# A nanobody paratope on a YcfA family protein

The target is a YcfA family protein from Ligilactobacillus, and the sequence shown may be only one domain of it.

Target sequence: MSEMTAKKLIDLLKKNGYNEVSIKGDHHKYKRETDGKTFVVPYTSLKSTIAPGTYKAICRQAGIAG

The binder is a nanobody of 116 residues, numbered sequentially along the chain shown, not by an antibody scheme.

Starting binder sequence: EVQLVESGGGQVETGGSLRLSCQASGSWDSVYSVAWFRQRPGKEREFVATIFMRYGDATYGSSVKGRFTISRDNAKSTVYLQMNSLKPEDTAVYYCYALDHDDFSWGQGTQVTVSS

Predicted structure:
Amino acid sequence: MSEMTAKKLIDLLKKNGYNEVSIKGDHHKYKRETDGKTFVVPYTSLKSTIAPGTYKAICRQAGIAG
Amino acid sequence: EVQLVESGGGQVETGGSLRLSCQASGSWDSVYSVAWFRQRPGKEREFVATIFMRYGDATYGSSVKGRFTISRDNAKSTVYLQMNSLKPEDTAVYYCYALDHDDFSWGQGTQVTVSS
């Protein structure tokens, strides 16, 4: 899939227990309450395209099989 | 674009209850989630609760879980925050936040003050 949208990534994060806990500009911080894992997802809207490398890096940070 | 207006804030005693409303105008059908954030005096905005519009499922910040309930009425394009067992540390400006397909939006905030 050459098109990975912020919506697809956010749906995946939600399924894995992540909540959006801070927003600064286009930087959206996600946190999972069970273990406190946190990271930033860059997007301006749900239709934003996420580069495949960024997608894979976020999945690794989040502990999710991509 | 969705525009958001919060209401229902006010002063209440410790142990009391309030219900906040966040009414949207514009594109309701494209909204992915609506959340409440709050800003306590001298603090950064912090997450309170989120409702996801597809199935109506909700998540909560640890400091409010069990006391606050987020809900929605799609016919009125409105999200509610029912706040029970209020404590002085719940004193804050409460902001509603919508994440939709084309943008994300903040309301202007409504003040909640919980007195001892």

## The site and the starting contacts

The site combines a helical face (Lys7, Ile10, Asp11, Lys14), strands (Asn19 to Lys24, His28, Tyr43) and loops (Gly25, Thr44 to Lys47). It offers three lysines to acidic partners and a greasy patch around Ile23 and Leu46.

In the starting binder, CDR1 Tyr32 packs on target Ile10, Asp11 and Leu46 and hydrogen-bonds to Asp11. In CDR2, Phe52 lies against target Lys14, Asp57 forms a salt bridge with the same lysine, and Thr59 hydrogen-bonds to Asn19. CDR3 supplies Tyr97, Leu99, His101, Asp102 and Phe104, while framework residues Phe37, Phe47 and Trp106 cover Asn19, Val21 and Ile23.

No measured affinity supports any outcome below: structures and rankings alike are computed. Each step is compared with the incumbent, the best design so far.

## The CDR3 tip and target Lys47

For Asp103Gly, in CDR3, the predicted affinity goes up, and the substitution is carried forward. Asp103 makes only slight contact with target Thr44 and Ser45, and Gly103 does the same. The contacts therefore do not explain the gain; they show only that the aspartate side chain is dispensable here.

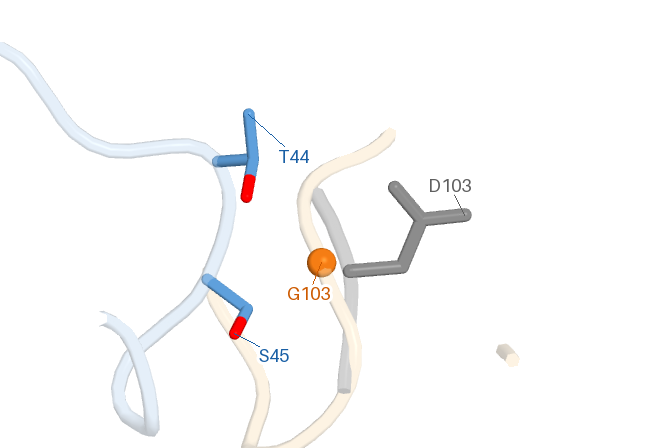
Asp103Gly beside target Thr44 and Ser45, with the old side chain in gray, the new one in orange and the target's residues in blue. These views use one predicted model apiece and draw its polar contacts as dashes; a bond that most other predictions lack is treated as absent in the text.

Relative to the incumbent, Asp102Thr is predicted to weaken the association with the target severely, so Asp102 stays. In the incumbent this CDR3 residue forms a salt bridge with target Lys47. Threonine carries no charge to replace it, which probably matters, and the model finds no reliable placement for the variant.

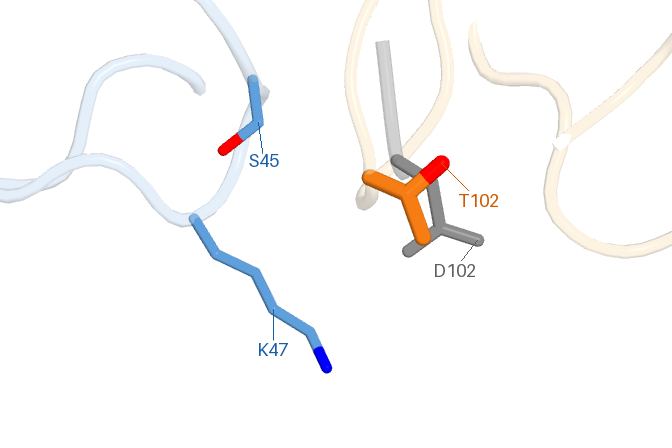
Asp102Thr, with target Ser45 and Lys47.

With Phe52Leu + Leu99Tyr applied, binding to the target is presumably much reduced, and neither substitution is kept. CDR2 Phe52 packs on target Lys14 and CDR3 Leu99 on target Leu46; no dependable pose shows what replaces these contacts. Leucine removes an aromatic ring and tyrosine brings a bulkier, more polar side chain, but the pair cannot be separated.

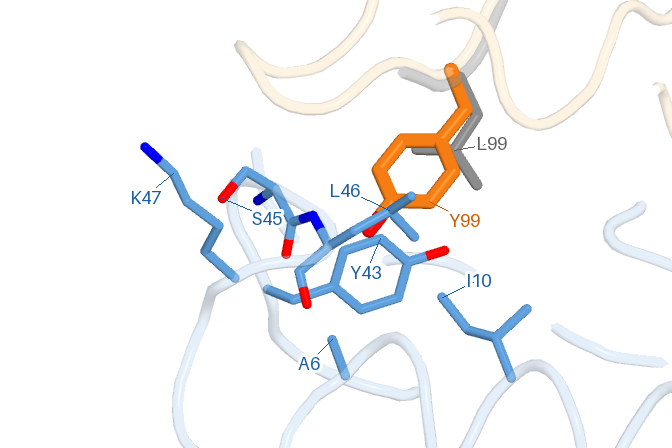
Leu99Tyr laid onto the earlier design's pose, near target Ile10, Tyr43, Leu46 and Lys47.

The Asp102Arg variant is predicted to engage the target far less strongly than the incumbent does, and Asp102 is retained. The substitution replaces the salt-bridge partner of target Lys47 with a second positive charge. Repulsion between the two is a likely contributor, although the modelled complex is too uncertain to show it.

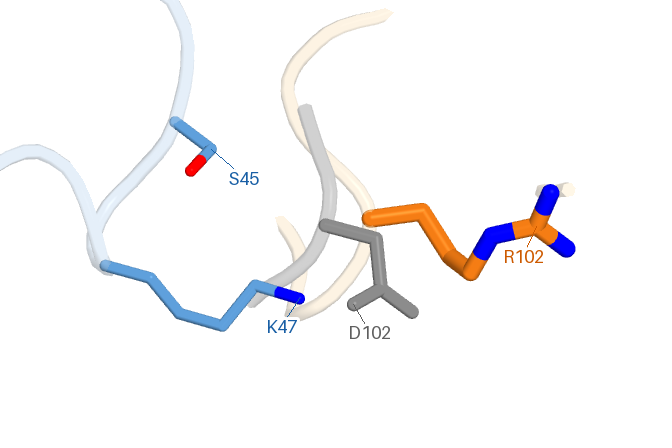
Asp102Arg laid onto the earlier design's pose, with target Ser45 and Lys47.

## The hydrophobic side of CDR3

Phe104Val in the binder, when compared with the incumbent, produces much looser predicted binding and is dropped. Phe104 packs on target Ile23, His28 and Thr44, joining strand and loop. Valine is still hydrophobic but much smaller and not aromatic, so it probably cannot cover all three. The variant has no trustworthy pose.

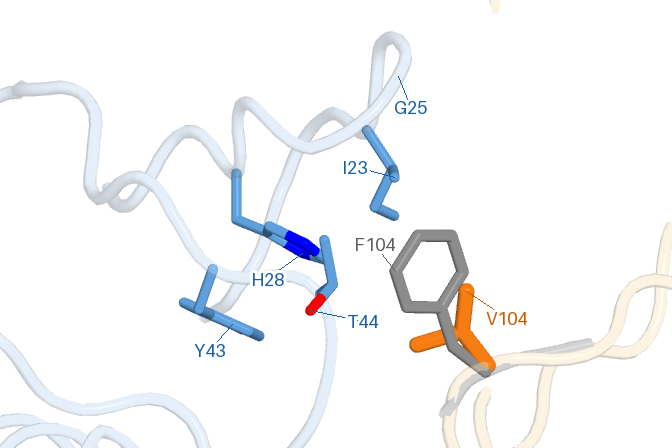
Phe104Val laid onto the earlier design's pose, around target Ile23, His28, Tyr43 and Thr44.

Phe52Ile + His101Glu yields a binder that, compared to the incumbent, is predicted to grip the target far less firmly; both are set aside. Phe52 covers target Lys14 and CDR3 His101 covers target Lys47. Glutamate might be expected to suit a lysine, yet any such benefit does not rescue the pair. The lost aromatic ring at 52 may contribute, but the placement is unresolved and the blame cannot be divided.

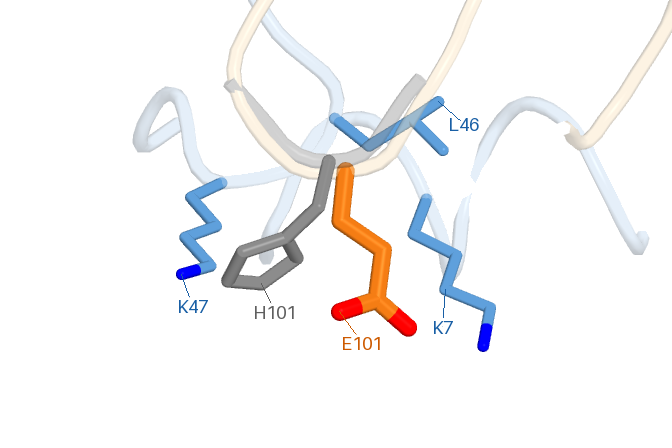
His101Glu, with target Lys7, Leu46 and Lys47.

For Leu99Met, the predicted affinity goes down, plainly but not drastically, and Leu99 remains. Methionine still packs on target Leu46, as leucine does. Nearby, binder Phe104 gains target Tyr43 but loses Ile23. Methionine's longer, more flexible chain may fit this patch less well, with the shift at Phe104 as a possible consequence.

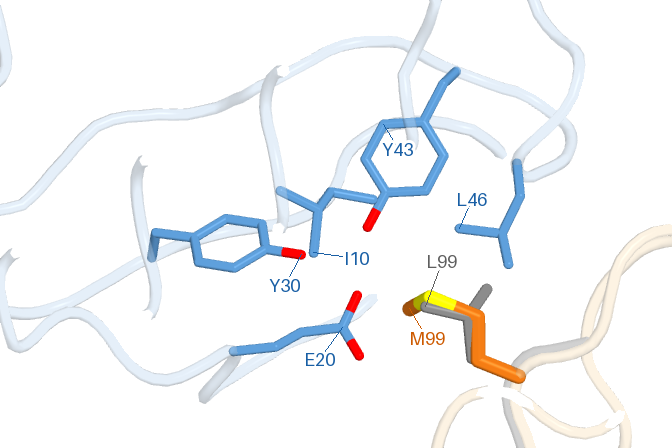
Leu99Met, with target Ile10, Tyr30, Tyr43 and Leu46 among the residues drawn.

## CDR1 and CDR2 against the helical face

Relative to the incumbent, Tyr32Phe + Asp57Gly is predicted to weaken the association with the target severely, and both original residues stay. Tyr32 packs on target Ile10 and Leu46 and hydrogen-bonds to Asp11; Asp57 holds Lys14 through a salt bridge. Phenylalanine lacks the hydroxyl and glycine lacks the charge, so both polar links are probably forfeited. No confident model separates their effects.

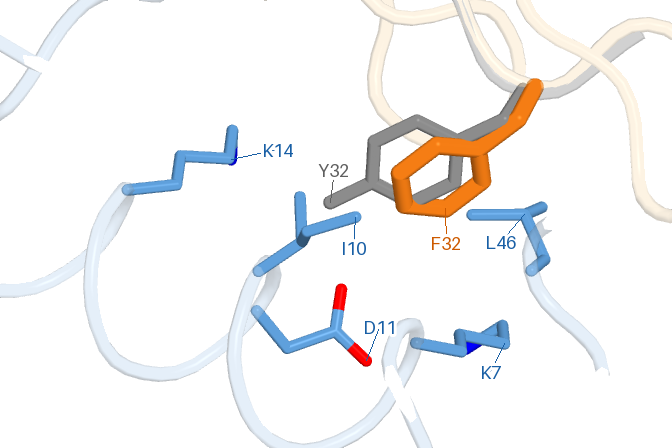
Tyr32Phe laid onto the earlier design's pose, near target Ile10, Asp11, Lys14 and Leu46.

With Thr59Glu + Tyr97Ser applied, binding to the target is presumably much reduced, and the incumbent is unchanged. CDR2 Thr59 hydrogen-bonds to target Asn19, while CDR3 Tyr97 hydrogen-bonds to Glu20 and packs on Glu20 and Ile23. Serine removes the large aromatic surface, and glutamate adds a negative charge to a region containing Glu20. Either could hurt, but the variant's pose is too unsure to tell.

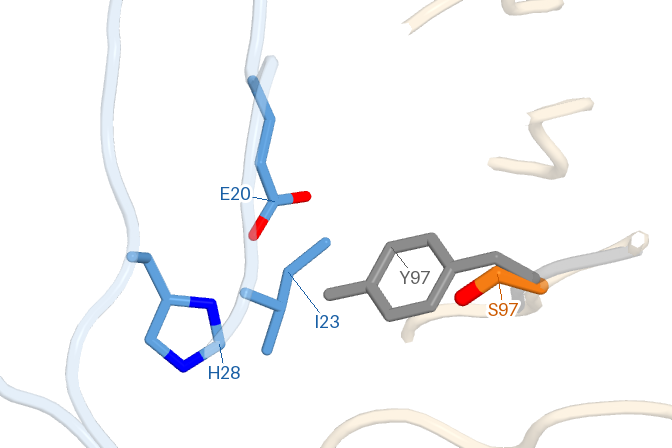
Tyr97Ser laid onto the earlier design's pose, with target Glu20, Ile23 and His28.

The Asp102Gln variant is predicted to engage the target far less strongly than the incumbent does, so the aspartate is kept again. Glutamine is polar but neutral and cannot form the salt bridge with target Lys47. With threonine and arginine also disfavored, negative charge looks like the feature that matters, though no reliable pose confirms the lost contact.

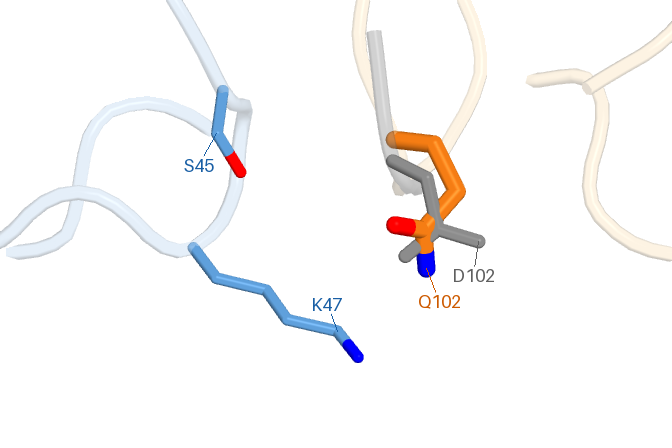
Asp102Gln, with target Ser45 and Lys47.

Tyr32His + His101Glu in the binder, when compared with the incumbent, produces looser predicted binding, and neither is adopted. His32 keeps the hydrogen bond to target Asp11 and the packing on Leu46 but loses Ile10. Glu101 still packs on Lys47. Histidine's smaller, more polar ring may explain the lost hydrophobic contact, though the two substitutions cannot be judged apart.

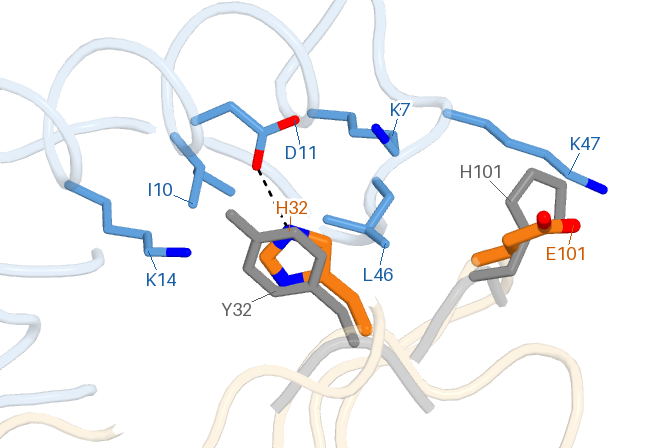
Tyr32His and His101Glu, with target Ile10, Asp11, Leu46 and Lys47 among the residues drawn.

## Across the lysines: CDR2 and the CDR3 tip

Phe52Trp + His101Met yields a binder that, compared to the incumbent, is predicted to grip the target more firmly, and both substitutions are carried forward. Trp52 still packs on target Lys14. Met101 extends from Lys47 to Lys7 and Leu46, and its backbone hydrogen-bonds to Ser45. Nearby, binder Thr50 gains a hydrogen bond to Asn19, whereas Thr59 exchanges its own for packing. Methionine's flexible, hydrophobic chain plausibly suits this mixed surface, but the gain belongs to the pair.

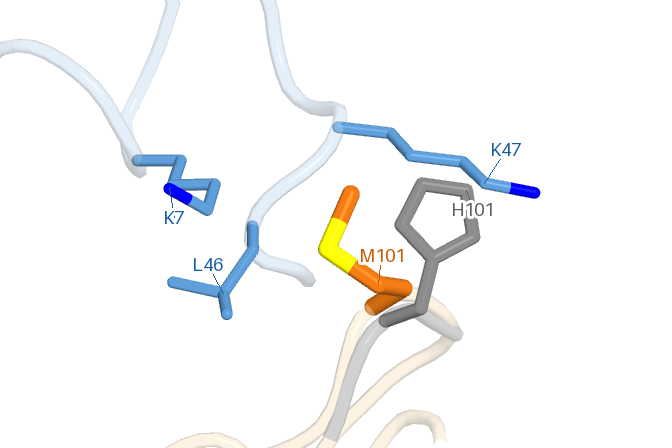
His101Met, with target Lys7, Leu46 and Lys47.

For Asp57Ile + Leu99Ile, the predicted affinity goes down, and both are rejected. Ile57 makes no lasting contact, so the salt bridge with target Lys14 disappears; Ile99 still packs on Leu46. Tyr32 gains Lys14 and Trp52 gains Asp11, but Met101 loses its backbone hydrogen bond to Ser45. An uncharged side chain at 57 cannot replace the ionic link, a probable part of the deficit.

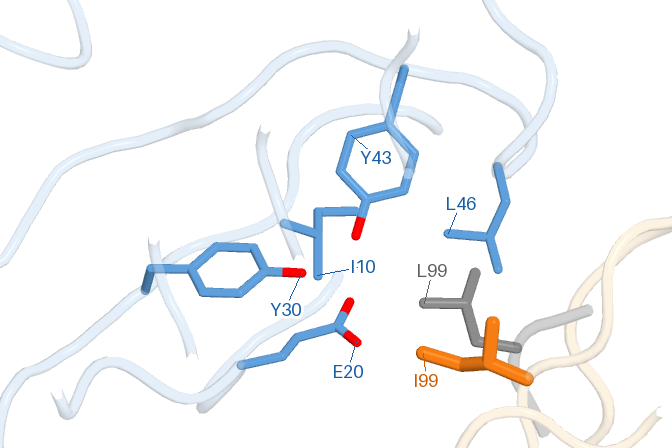
Leu99Ile, with target Ile10, Tyr30, Tyr43 and Leu46 among the residues drawn.

## The strand edge and CDR3 Asp100

Relative to the incumbent, Tyr97Ser + Asp100Ser is predicted to weaken the association with the target severely, so neither is retained. Ser97 loses the hydrogen bond to target Glu20 and the packing on Glu20 and Ile23. Ser100 gains a backbone-to-backbone hydrogen bond with Leu46, and framework Phe37 and Phe47 shift toward Glu20. These gains do not compensate; the missing tyrosine is the likelier cause, though not an isolated one.

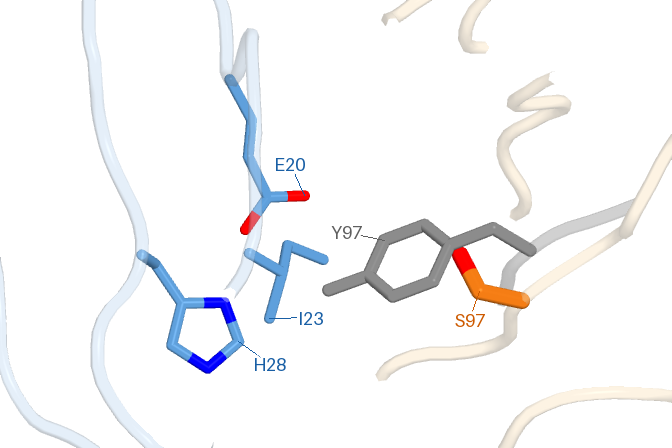
Tyr97Ser, with target Glu20, Ile23 and His28.

With Thr59Ser + Asp100Trp applied, binding to the target is presumably enhanced, and both enter the incumbent. Ser59 hydrogen-bonds to target Asn19, where Thr59 only packs. Trp100 merely grazes Leu46, but neighboring Met101 gains a backbone-to-backbone hydrogen bond with that residue. Tyr32 loses its packing on Asp11, and Thr50 its hydrogen bond to Asn19. Serine's small polar side chain suits Asn19, yet the contacts do not show which substitution helps.

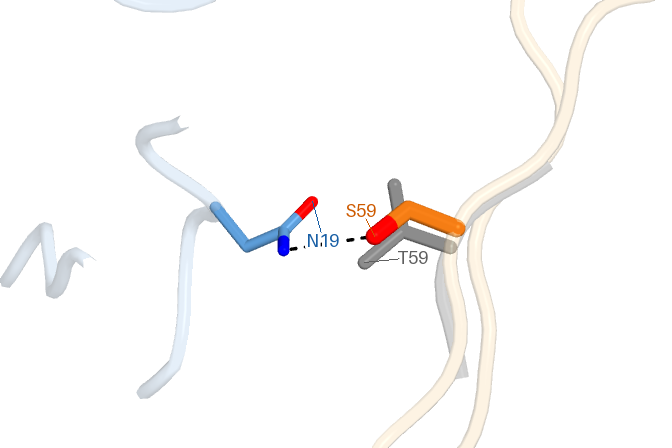
Thr59Ser, with target Asn19.

The Phe104Asp variant is predicted to engage the target far less strongly than the incumbent does, and Phe104 stays. Aspartate replaces a large aromatic side chain with a small charged one where the incumbent packs on target Ile23, His28 and Thr44. Loss of hydrophobic cover is the probable reason, although no firm pose is available.

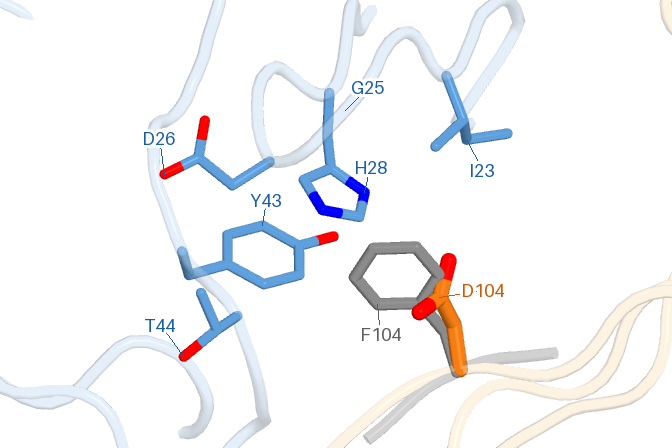
Phe104Asp laid onto the earlier design's pose, with target Ile23, Asp26, His28 and Thr44 among the residues drawn.

## The final design and what the site asks for

The overall best design carries Asp103Gly, Phe52Trp, His101Met, Thr59Ser and Asp100Trp. It is predicted to bind far better than the starting binder, with moderate confidence in its modelled interface.

Final binder sequence: EVQLVESGGGQVETGGSLRLSCQASGSWDSVYSVAWFRQRPGKEREFVATIWMRYGDASYGSSVKGRFTISRDNAKSTVYLQMNSLKPEDTAVYYCYALWMDGFSWGQGTQVTVSS

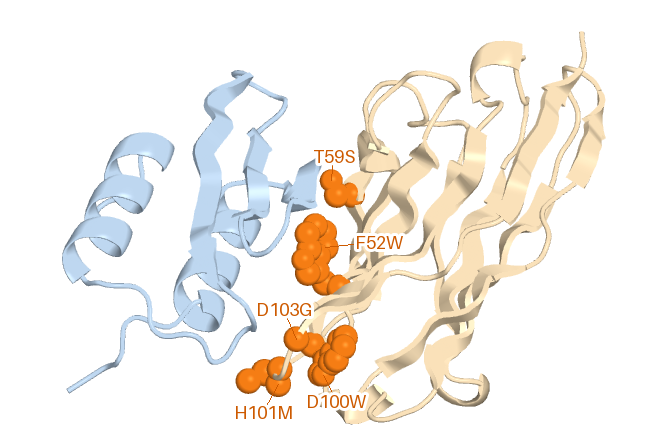
The whole final complex, with the target in pale blue, the binder in pale orange and the side chains that differ from the start as orange spheres.

The predictions most clearly favor two CDR3 anchors, each tested by single substitutions. Position 102 wants a negative charge facing target Lys47: neutral and positive replacements all fare far worse. Position 104 wants a large aromatic side chain over Ile23, His28 and Thr44; neither small hydrophobic valine nor charged aspartate suffices.

Leucine is the preferred residue at 99, against target Leu46. Methionine alone is worse, while tyrosine and isoleucine fail only in company. Tyrosine at 97, facing Glu20 and Ile23, also seems important, since both pairs containing serine there fare far worse.

Elsewhere the evidence comes from paired substitutions and is softer. It favors an aromatic residue, perhaps tryptophan, at 52 and an acidic one at 57, both meeting Lys14; tyrosine at 32, reaching Ile10, Asp11 and Leu46; methionine at 101, near Lys7, Leu46 and Lys47; and a small polar residue at 59, beside Asn19. Glycine is favored at 103, for reasons the contacts leave open, and the role of tryptophan at 100 is unresolved.

What to avoid, on these predictions, is removing the acidic partners of Lys14 and Lys47, trimming the aromatic residues over the strands, or assuming that an acid near any lysine will help: glutamate at 101 appears only in pairs that lose ground.